Mutating a nanobody against an ABM domain-containing protein

The target is an ABM domain-containing protein from Desulfosarcina: MITILFSVRVVDGKVEAFHEFAEQATPLSRADDGCLGYVFHQQKDDPRNFVLREQWRDKEALAEHIKHLIAVFGPPKPGEQLPASMTALCESFDLKFYNVIGD

The starting nanobody, numbered sequentially along its chain: QVQLAETGGGLVQPGGARTLSCAASESISSLYSMGWYRQAPGKPRELVAEISRDGTTRYGDSLKGRFTISRDNAANTVNLQMNNLAPEDTALYYCNALVINDDGYRFYWGQGTQVTVSS

In silico complex, binder last:
Amino acid sequence: MITILFSVRVVDGKVEAFHEFAEQATPLSRADDGCLGYVFHQQKDDPRNFVLREQWRDKEALAEHIKHLIAVFGPPKPGEQLPASMTALCESFDLKFYNVIGD
Amino acid sequence: QVQLAETGGGLVQPGGARTLSCAASESISSLYSMGWYRQAPGKPRELVAEISRDGTTRYGDSLKGRFTISRDNAANTVNLQMNNLAPEDTALYYCNALVINDDGYRFYWGQGTQVTVSS
């Protein structure tokens, strides 16, 4: 099982665009085989900050999901790992993999 | 680190054919998938074709069955055969590779090779 936290600070003036991205990406990702959870959160007292928590059955399920995101949102820029349309909304971002503690 | 080098681009007349090749610095049999994307001026980069490690292929919707992706393990290349080329196929064509492991995934991209279809 793979757990990812994707933290984003959105470019000033692009919060609505990122919210729309999150609303579009959520049902697509949840429908992908091997998706165990996919939930965006927006920080209450700073609406430019978002966190996505996602979980995948295995690395193959994650790989197929990433290919699906690229098919819908376009590929990364050369040398980058996330769709360019998505990173264009981000002032900064951090994507890290986590081990689950407990069940 | 995977390095990718595209060859085979150039000027082609409408209706013509061309084969692009992508050489990889690592064995292509060990990569999760390899593929081709293209970007025309003013348009987003789009999938052309991909081939997964198990031999499964996938093609972009706009290609009308004119393109074929294949692996050449002896040459350590992934090839894109393009037939019946039209001006709409003019683009910068990028090879990519996807590597996966227990700690994540990583895309690698070539620098691209230009295909220009002129009337």
């Amino acid at each position: 099982m793979i757990t990812i936290l994707f933290s984003v600070r959105v470019v000033d003036g692009k919060v609505e665009a990122f919210h729309e991205f999150a609303e579009q990406a959520t049902p697509l990702s949840r429908a992908d085989d091997g998706c165990l959870g996919y939930v965006f959160h927006q920080q209450k007292d700073d609406p430019r900050n978002f966190v996505l928590r996602e979980q995948w059955r295995d690395k193959e399920a994650l790989a197929e999901h990433i290919k699906h995101l690229i098919a819908v949102f376009g590929p990364p820029k050369p040398g980058e790992q996330l769709p360019a349309s998505m990173t264009a909304l981000c002032e900064s971002f951090d994507l890290k993999f986590y081990n689950v503690i407990g069940d | 680190q995977v390095q990718l080098a595209e060859t085979g681009g150039g000027l082609v007349q409408p209706g013509g054919a061309r084969t692009l090749s992508c050489a990889a610095s690592e064995s292509i049999s060990s990569l999760y998938s390899m593929g081709w994307y293209r970007q025309a001026p003013g348009k987003p980069r789009e999938l052309v074709a991909e081939i997964s490690r198990d031999g499964t292929t996938r093609y972009g919707d706009s290609l009308k069955g004119r393109f074929t992706i294949s692996r050449d393990n002896a040459a350590n290349t992934v090839n894109l055969q393009m037939n019946n080329l039209a001006p709409e196929d003019t683009a910068l064509y990028y090879c990519n590779a996807l590597v996966i492991n227990d700690d994540g995934y990583r895309f690698y991209w070539g620098q691209g090779t230009q295909v220009t279809v002129s009337s």

All structures and binding changes here come from a computational model's assessment of each mutant's interface, and none is measured.

1. What happens when the binder's CDR3 takes R106A and F107D? Arg106 rests against target Gln81, while Phe107 covers target Ile66 and Ile70 and makes a backbone hydrogen bond to Gln81. The pair is predicted to be strongly deleterious relative to the start, and no reliable complex emerges. A carboxylate probably suits the two isoleucines poorly, although the mutations cannot be judged separately.

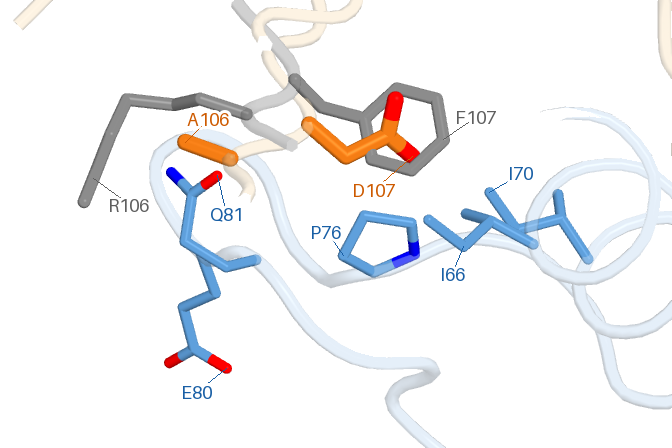
F107D and R106A near target Ile66, Ile70 and Gln81, with old side chains gray, new ones orange and target residues blue. These views use one predicted model apiece and draw its polar contacts as dashes; the text goes by what most predictions agree on, which may be fewer bonds.

2. How do D103E and Y105R fare? In CDR3, Asp103 grazes target Phe97, and Tyr105 lies against target Leu62 and Ile66 while hydrogen bonding to the Gln81 backbone. The calculation heavily disfavors this mutant and cannot place it with confidence. Putting a charge where an aromatic ring meets hydrophobic residues is the likelier cause, but Glu103 may contribute.

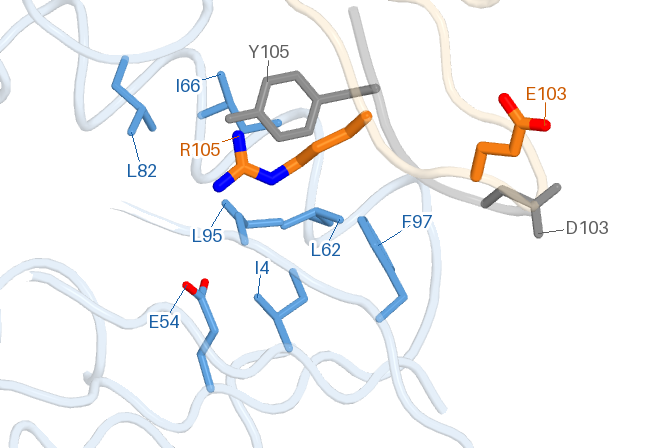
Y105R and D103E with target Leu62, Ile66, Leu95 and Phe97.

3. What do G104L and F107S do together? The binder's Gly104 only brushes target Phe97, whereas Phe107 sits on target Ile66 and Ile70. Affinity is expected to fall sharply. No dependable binding arrangement is found. Serine may be too small and polar to replace the ring, and leucine may also restrict a bend in CDR3 that glycine allows.

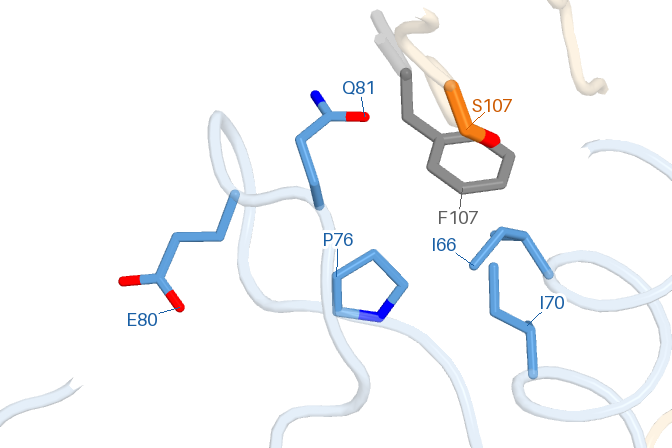
F107S beside target Ile66, Ile70 and Pro76.

4. What follows from Y32L in CDR1 and I100D in CDR3? Tyr32 contacts target Ala63 and hydrogen bonds to Glu64; Ile100 lies on Lys59, Glu60 and Ala63 of the same target helix. The combination is predicted to be highly deleterious, leaving the binder's placement uncertain. Leucine cannot supply tyrosine's hydrogen bond, and aspartate is costly to bury, so either could be responsible.

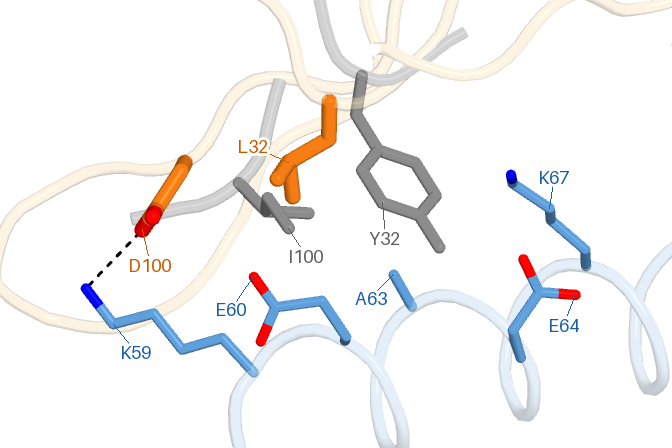
Y32L and I100D along target Lys59, Glu60, Ala63 and Glu64.

5. How does the binder respond to R106S and F107P? Both original residues contact target Gln81, and Phe107 also meets target Ile66 and Ile70. This mutant is strongly disfavored by the calculation, with no trustworthy complex to inspect. Proline has neither an aromatic ring nor a backbone NH, which could cost both packing and hydrogen bonding; the share due to Ser106 is unknown.

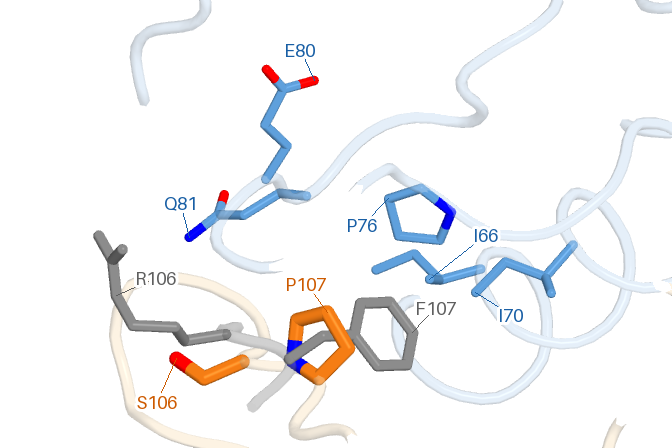
F107P and R106S near target Ile66, Ile70 and Gln81.

6. What is the effect of D103T alone? The binder's Asp103 makes only glancing contact with target Phe97. The mutation is expected to enhance affinity greatly, and this mutant becomes the incumbent. Thr103 is just as peripheral, but contacts shift elsewhere: binder Arg53 gains a salt bridge to target Glu60, binder Ser52 bonds to target Glu64, and binder Tyr32 trades its Glu64 bond for packing on target Lys59. Binder Leu98 and Ile100 lose some packing. Threonine may act indirectly, by reshaping CDR3.

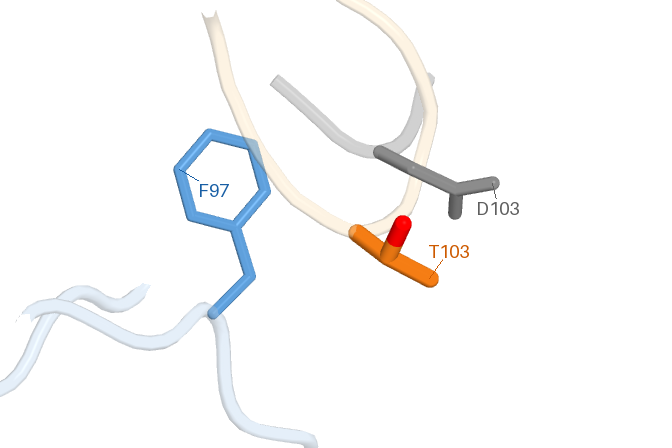
D103T next to target Phe97.

7. What if that position then takes T103A? The incumbent's Thr103 scarcely reaches target Phe97. Alanine is predicted to be strongly deleterious. It grazes Phe97 too, but binder Tyr32 moves back from target Lys59 to Glu64, and binder Ser52 loses its Glu64 bond. This suggests that threonine does more than remove a negative charge, with its branching or hydroxyl perhaps supporting the loop.

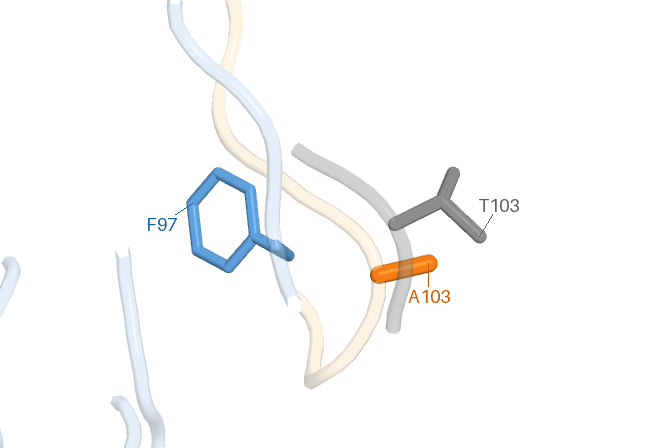
T103A next to target Phe97.

8. How does I100L compare with the incumbent? The binder's Ile100 now nestles among target Lys59, Leu62, Ala63 and Phe97. A large reduction in affinity is expected. Leu100 keeps Lys59 and Ala63 but loses Leu62 and Phe97. Since the two side chains are isomers, the site appears to select for shape as well as hydrophobicity.

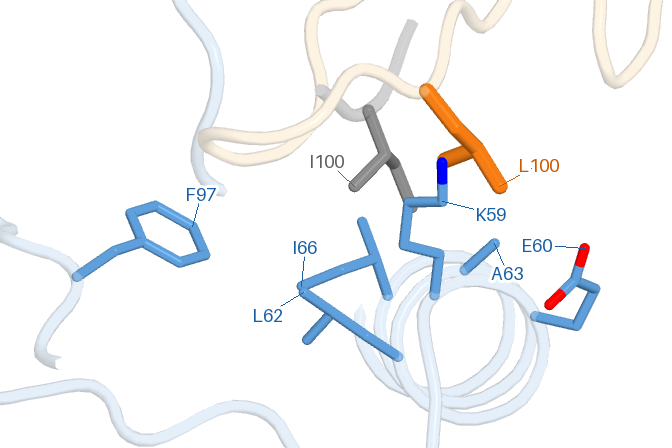
I100L among target Lys59, Leu62, Ala63 and Phe97.

9. What does D102Y do in CDR3? Asp102 forms a salt bridge with target Lys59. The calculation disfavors the mutation. Tyr102 lies against target Ile2 and Lys59, but the charge pair is gone, as is the one between binder Arg53 and target Glu60. The added packing apparently fails to repay those losses.

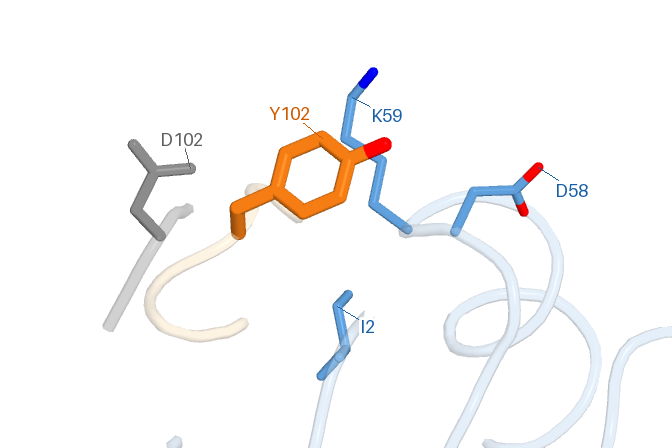
D102Y with target Ile2, Asp58 and Lys59.

10. What comes of F107S by itself? In the incumbent, Phe107 contacts target Ile66, Ile70, Pro76 and Gln81. Serine is predicted to be severely deleterious. Its backbone hydrogen bonds to the backbone of target Gly79 and Glu80, but the ring's packing disappears, and binder Tyr37 leaves target Pro75. With the mutation isolated, the likely lesson is that this patch needs nonpolar bulk.

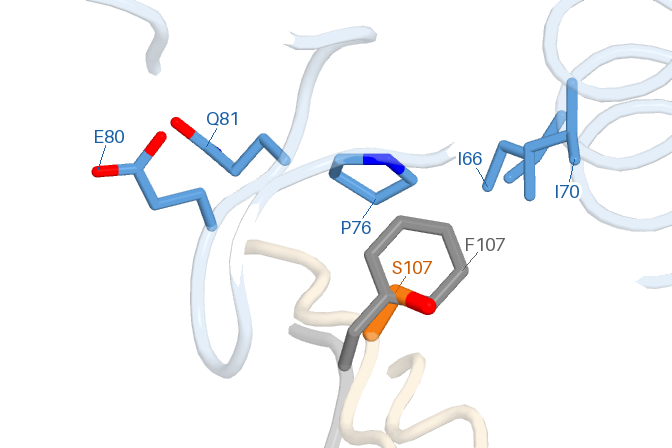
F107S with target Ile66, Ile70, Pro76, Glu80 and Gln81.

11. How does R58K in CDR2 fare? Arg58 lightly touches target Lys67 and Ala71. The exchange is expected to reduce affinity. Lys58 grazes only Ala71, while binder Ser52 loses its bond to target Glu64 and binder Leu98 leaves target Ile66. The charge is unchanged, and the faint contacts at position 58 do not explain the result.

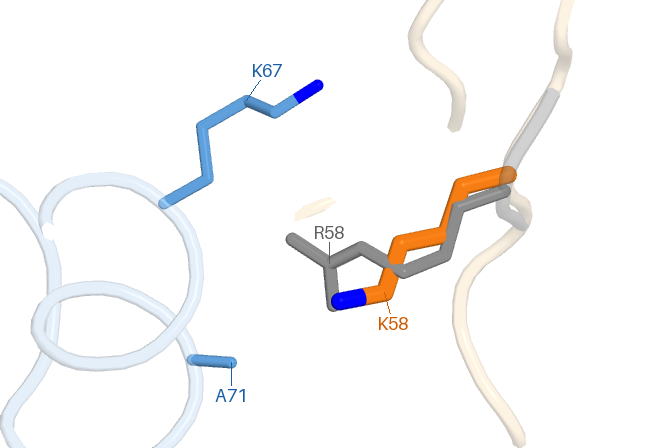
R58K near target Lys67 and Ala71.

12. What happens with D102Q? Here a neutral amide replaces the binder carboxylate that pairs with target Lys59. The mutant is heavily disfavored by the calculation. Gln102 finds no lasting partner, and the bridge from binder Arg53 to target Glu60 is lost again. Taken with tyrosine, glutamine suggests that position 102 needs a negative charge and that polarity alone is insufficient.

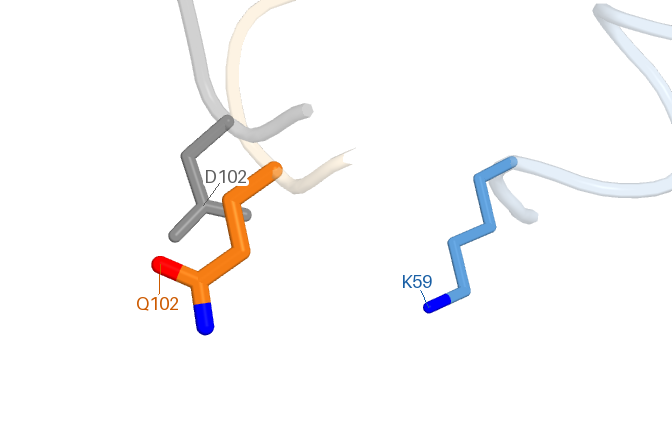
D102Q beside target Lys59.

13. What do N101T and G104T do to CDR3? Asn101 skims target Lys59 and Phe97, and Gly104 skims Phe97. The pair is predicted to be beneficial and is carried forward in a new incumbent. Thr101 stays marginal, while Thr104 adds a hydrogen bond to target Gln81; binder Ile100 loses its packing on Phe97. The new bond or a stiffer loop could explain the gain, but neither mutation can be credited alone.

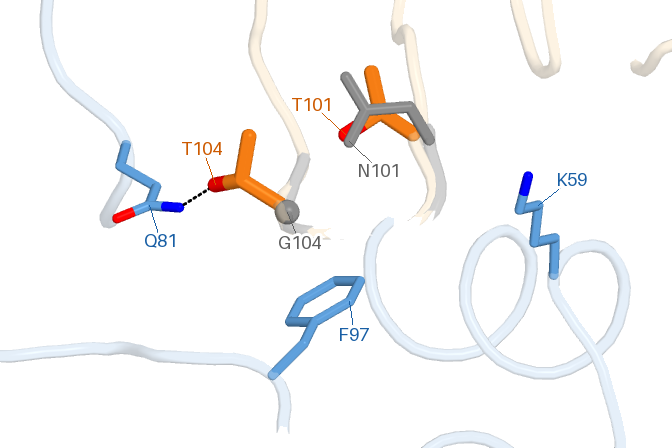
N101T and G104T with target Lys59, Gln81 and Phe97.

14. How do R53K in CDR2 and D102R in CDR3 affect the interface? Arg53 pairs with target Glu60, and Asp102 with target Lys59. Together they are expected to reduce affinity substantially. Lys53 holds no steady contact, and Arg102 merely brushes target Met1, Ile2, Lys59 and Phe97. Losing both salt bridges and bringing a positive charge near Lys59 probably outweighs a new bridge from binder Glu50 to target Lys67.

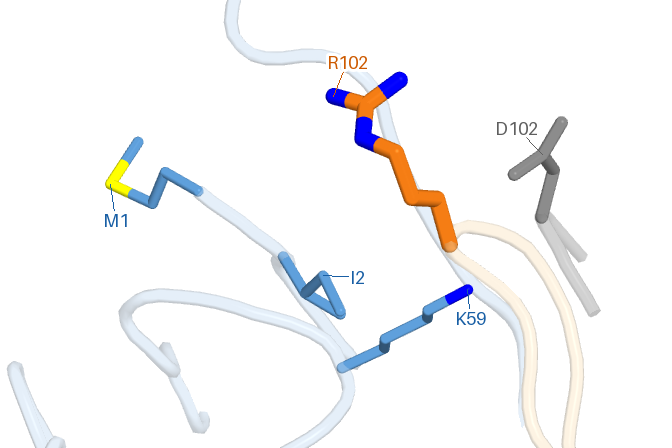
D102R near target Met1, Ile2 and Lys59.

15. What about R53W with F107I? The binder's Arg53 bridges to target Glu60, and its Phe107 spans target Ile66, Ile70 and Pro76. This combination is predicted to be deleterious. Trp53 hardly meets Glu60, Ile107 retains only Pro76, and binder Thr104 loses its bond to target Gln81. Isoleucine seems too short to span the patch, though the missing salt bridge may matter as much.

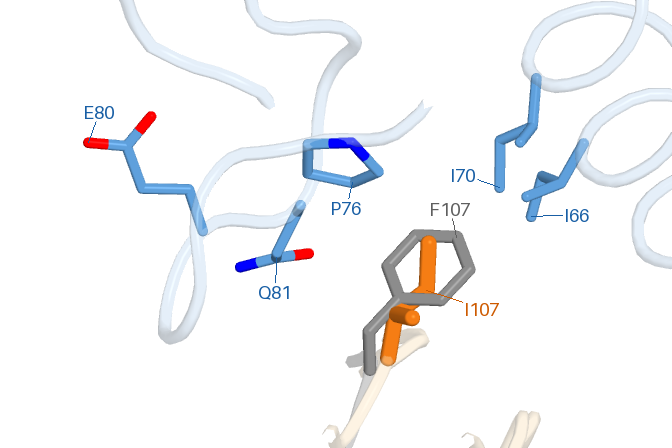
F107I with target Ile66, Ile70 and Pro76.

16. What is the effect of R106G? In the incumbent, CDR3 residue Arg106 has no persistent contact with the target. The calculation favors glycine, and this mutant becomes the incumbent. Gly106 has no steady partner either, and packing is lost between binder Glu50 and target Lys67 and between binder Phe107 and target Ile66. The contacts do not account for the gain; extra backbone freedom is one possibility.

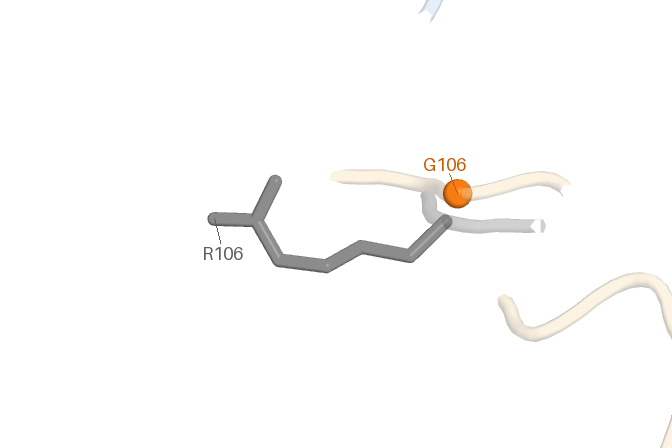
R106G in the binder, with no target residue close enough to be drawn.

17. How do S52E in CDR2 and L98W in CDR3 compare with the incumbent? Ser52 hydrogen bonds to target Lys67, and Leu98 rests on target Ala63 and Ile66. A steep drop in affinity is expected. Glu52 forms a salt bridge with Lys67 but also approaches the like charge of target Glu64. Trp98 contacts target Ile66, Lys67 and Ile70, while binder Thr104 and Tyr105 lose their bonds to target Gln81. Repulsion, displacement by the large ring, or both may be at work.

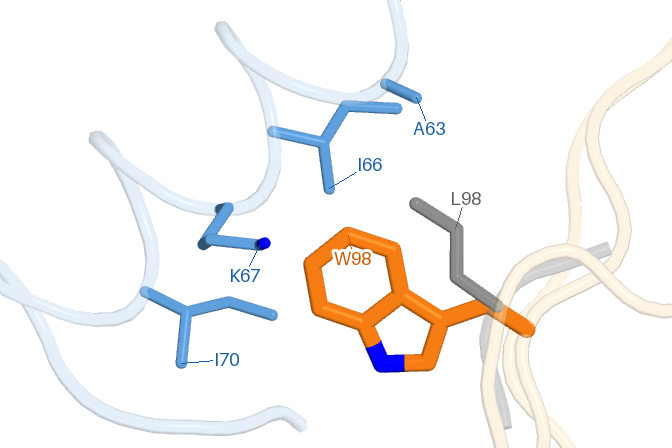
L98W against target Ala63, Ile66, Lys67 and Ile70.

18. What does T101R do? The binder's Thr101 sits at the fringe of target Lys59 and Phe97. Arginine is strongly disfavored by the calculation. It makes the same faint contacts, while binder framework residue Trp109 loses its hydrogen bond to the backbone of target Pro76. Repulsion from Lys59 is plausible, but the contacts hardly explain so large an effect.

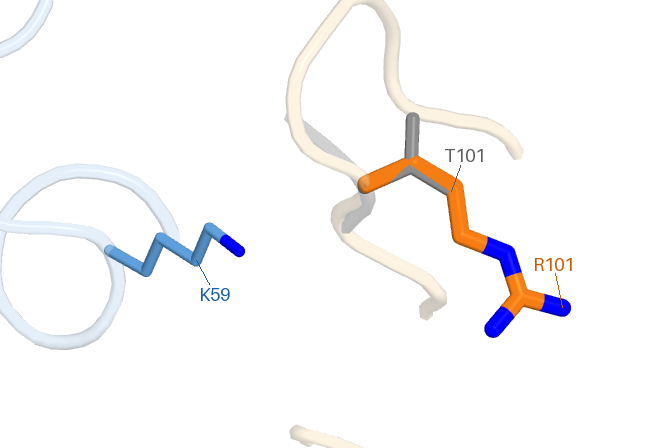
T101R beside target Lys59.

The best design overall is mutant 16, which carries N101T, D103T, G104T and R106G and has a confidently modelled interface. It is predicted to bind far better than the start: QVQLAETGGGLVQPGGARTLSCAASESISSLYSMGWYRQAPGKPRELVAEISRDGTTRYGDSLKGRFTISRDNAANTVNLQMNNLAPEDTALYYCNALVITDTTYGFYWGQGTQVTVSS

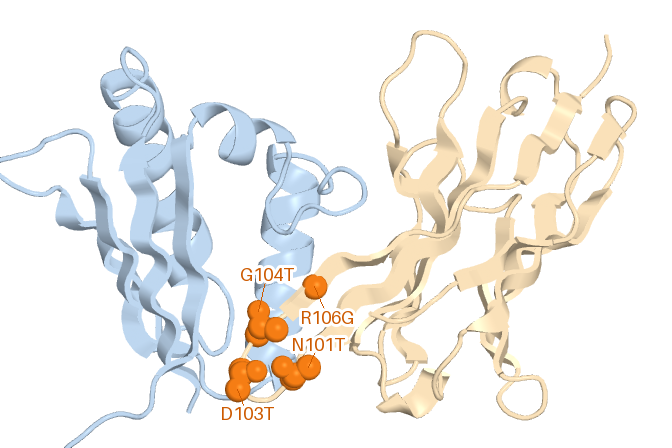
The whole final complex, with the target pale blue, the binder pale orange and side chains that differ from the start as orange spheres.

The predictions favor a binder that covers the target helix from Lys59 to Ile70, and the surfaces beside it, with well-fitted nonpolar side chains. On the binder, this means phenylalanine at 107 for target Ile70 and Pro76, and isoleucine at 100 for target Lys59, Leu62 and Ala63. Binder Tyr32, Leu98 and Tyr105 extend the packing, although each is tested only in a double mutant. Framework Tyr37 and Trp109, never mutated, meet the target's proline-rich loop.

Around this core, the calculation favors matched polar partners: binder Asp102 with target Lys59 and, less directly tested, binder Arg53, Ser52 and Thr104 with target Glu60, Lys67 and Gln81, respectively. It also prefers threonine at 103 and glycine at 106, which scarcely meet the target and may instead shape CDR3. The mutations to avoid, by these predictions, are those that remove the ring at 107, change the branching at 100, take the negative charge from 102 or place arginine near target Lys59.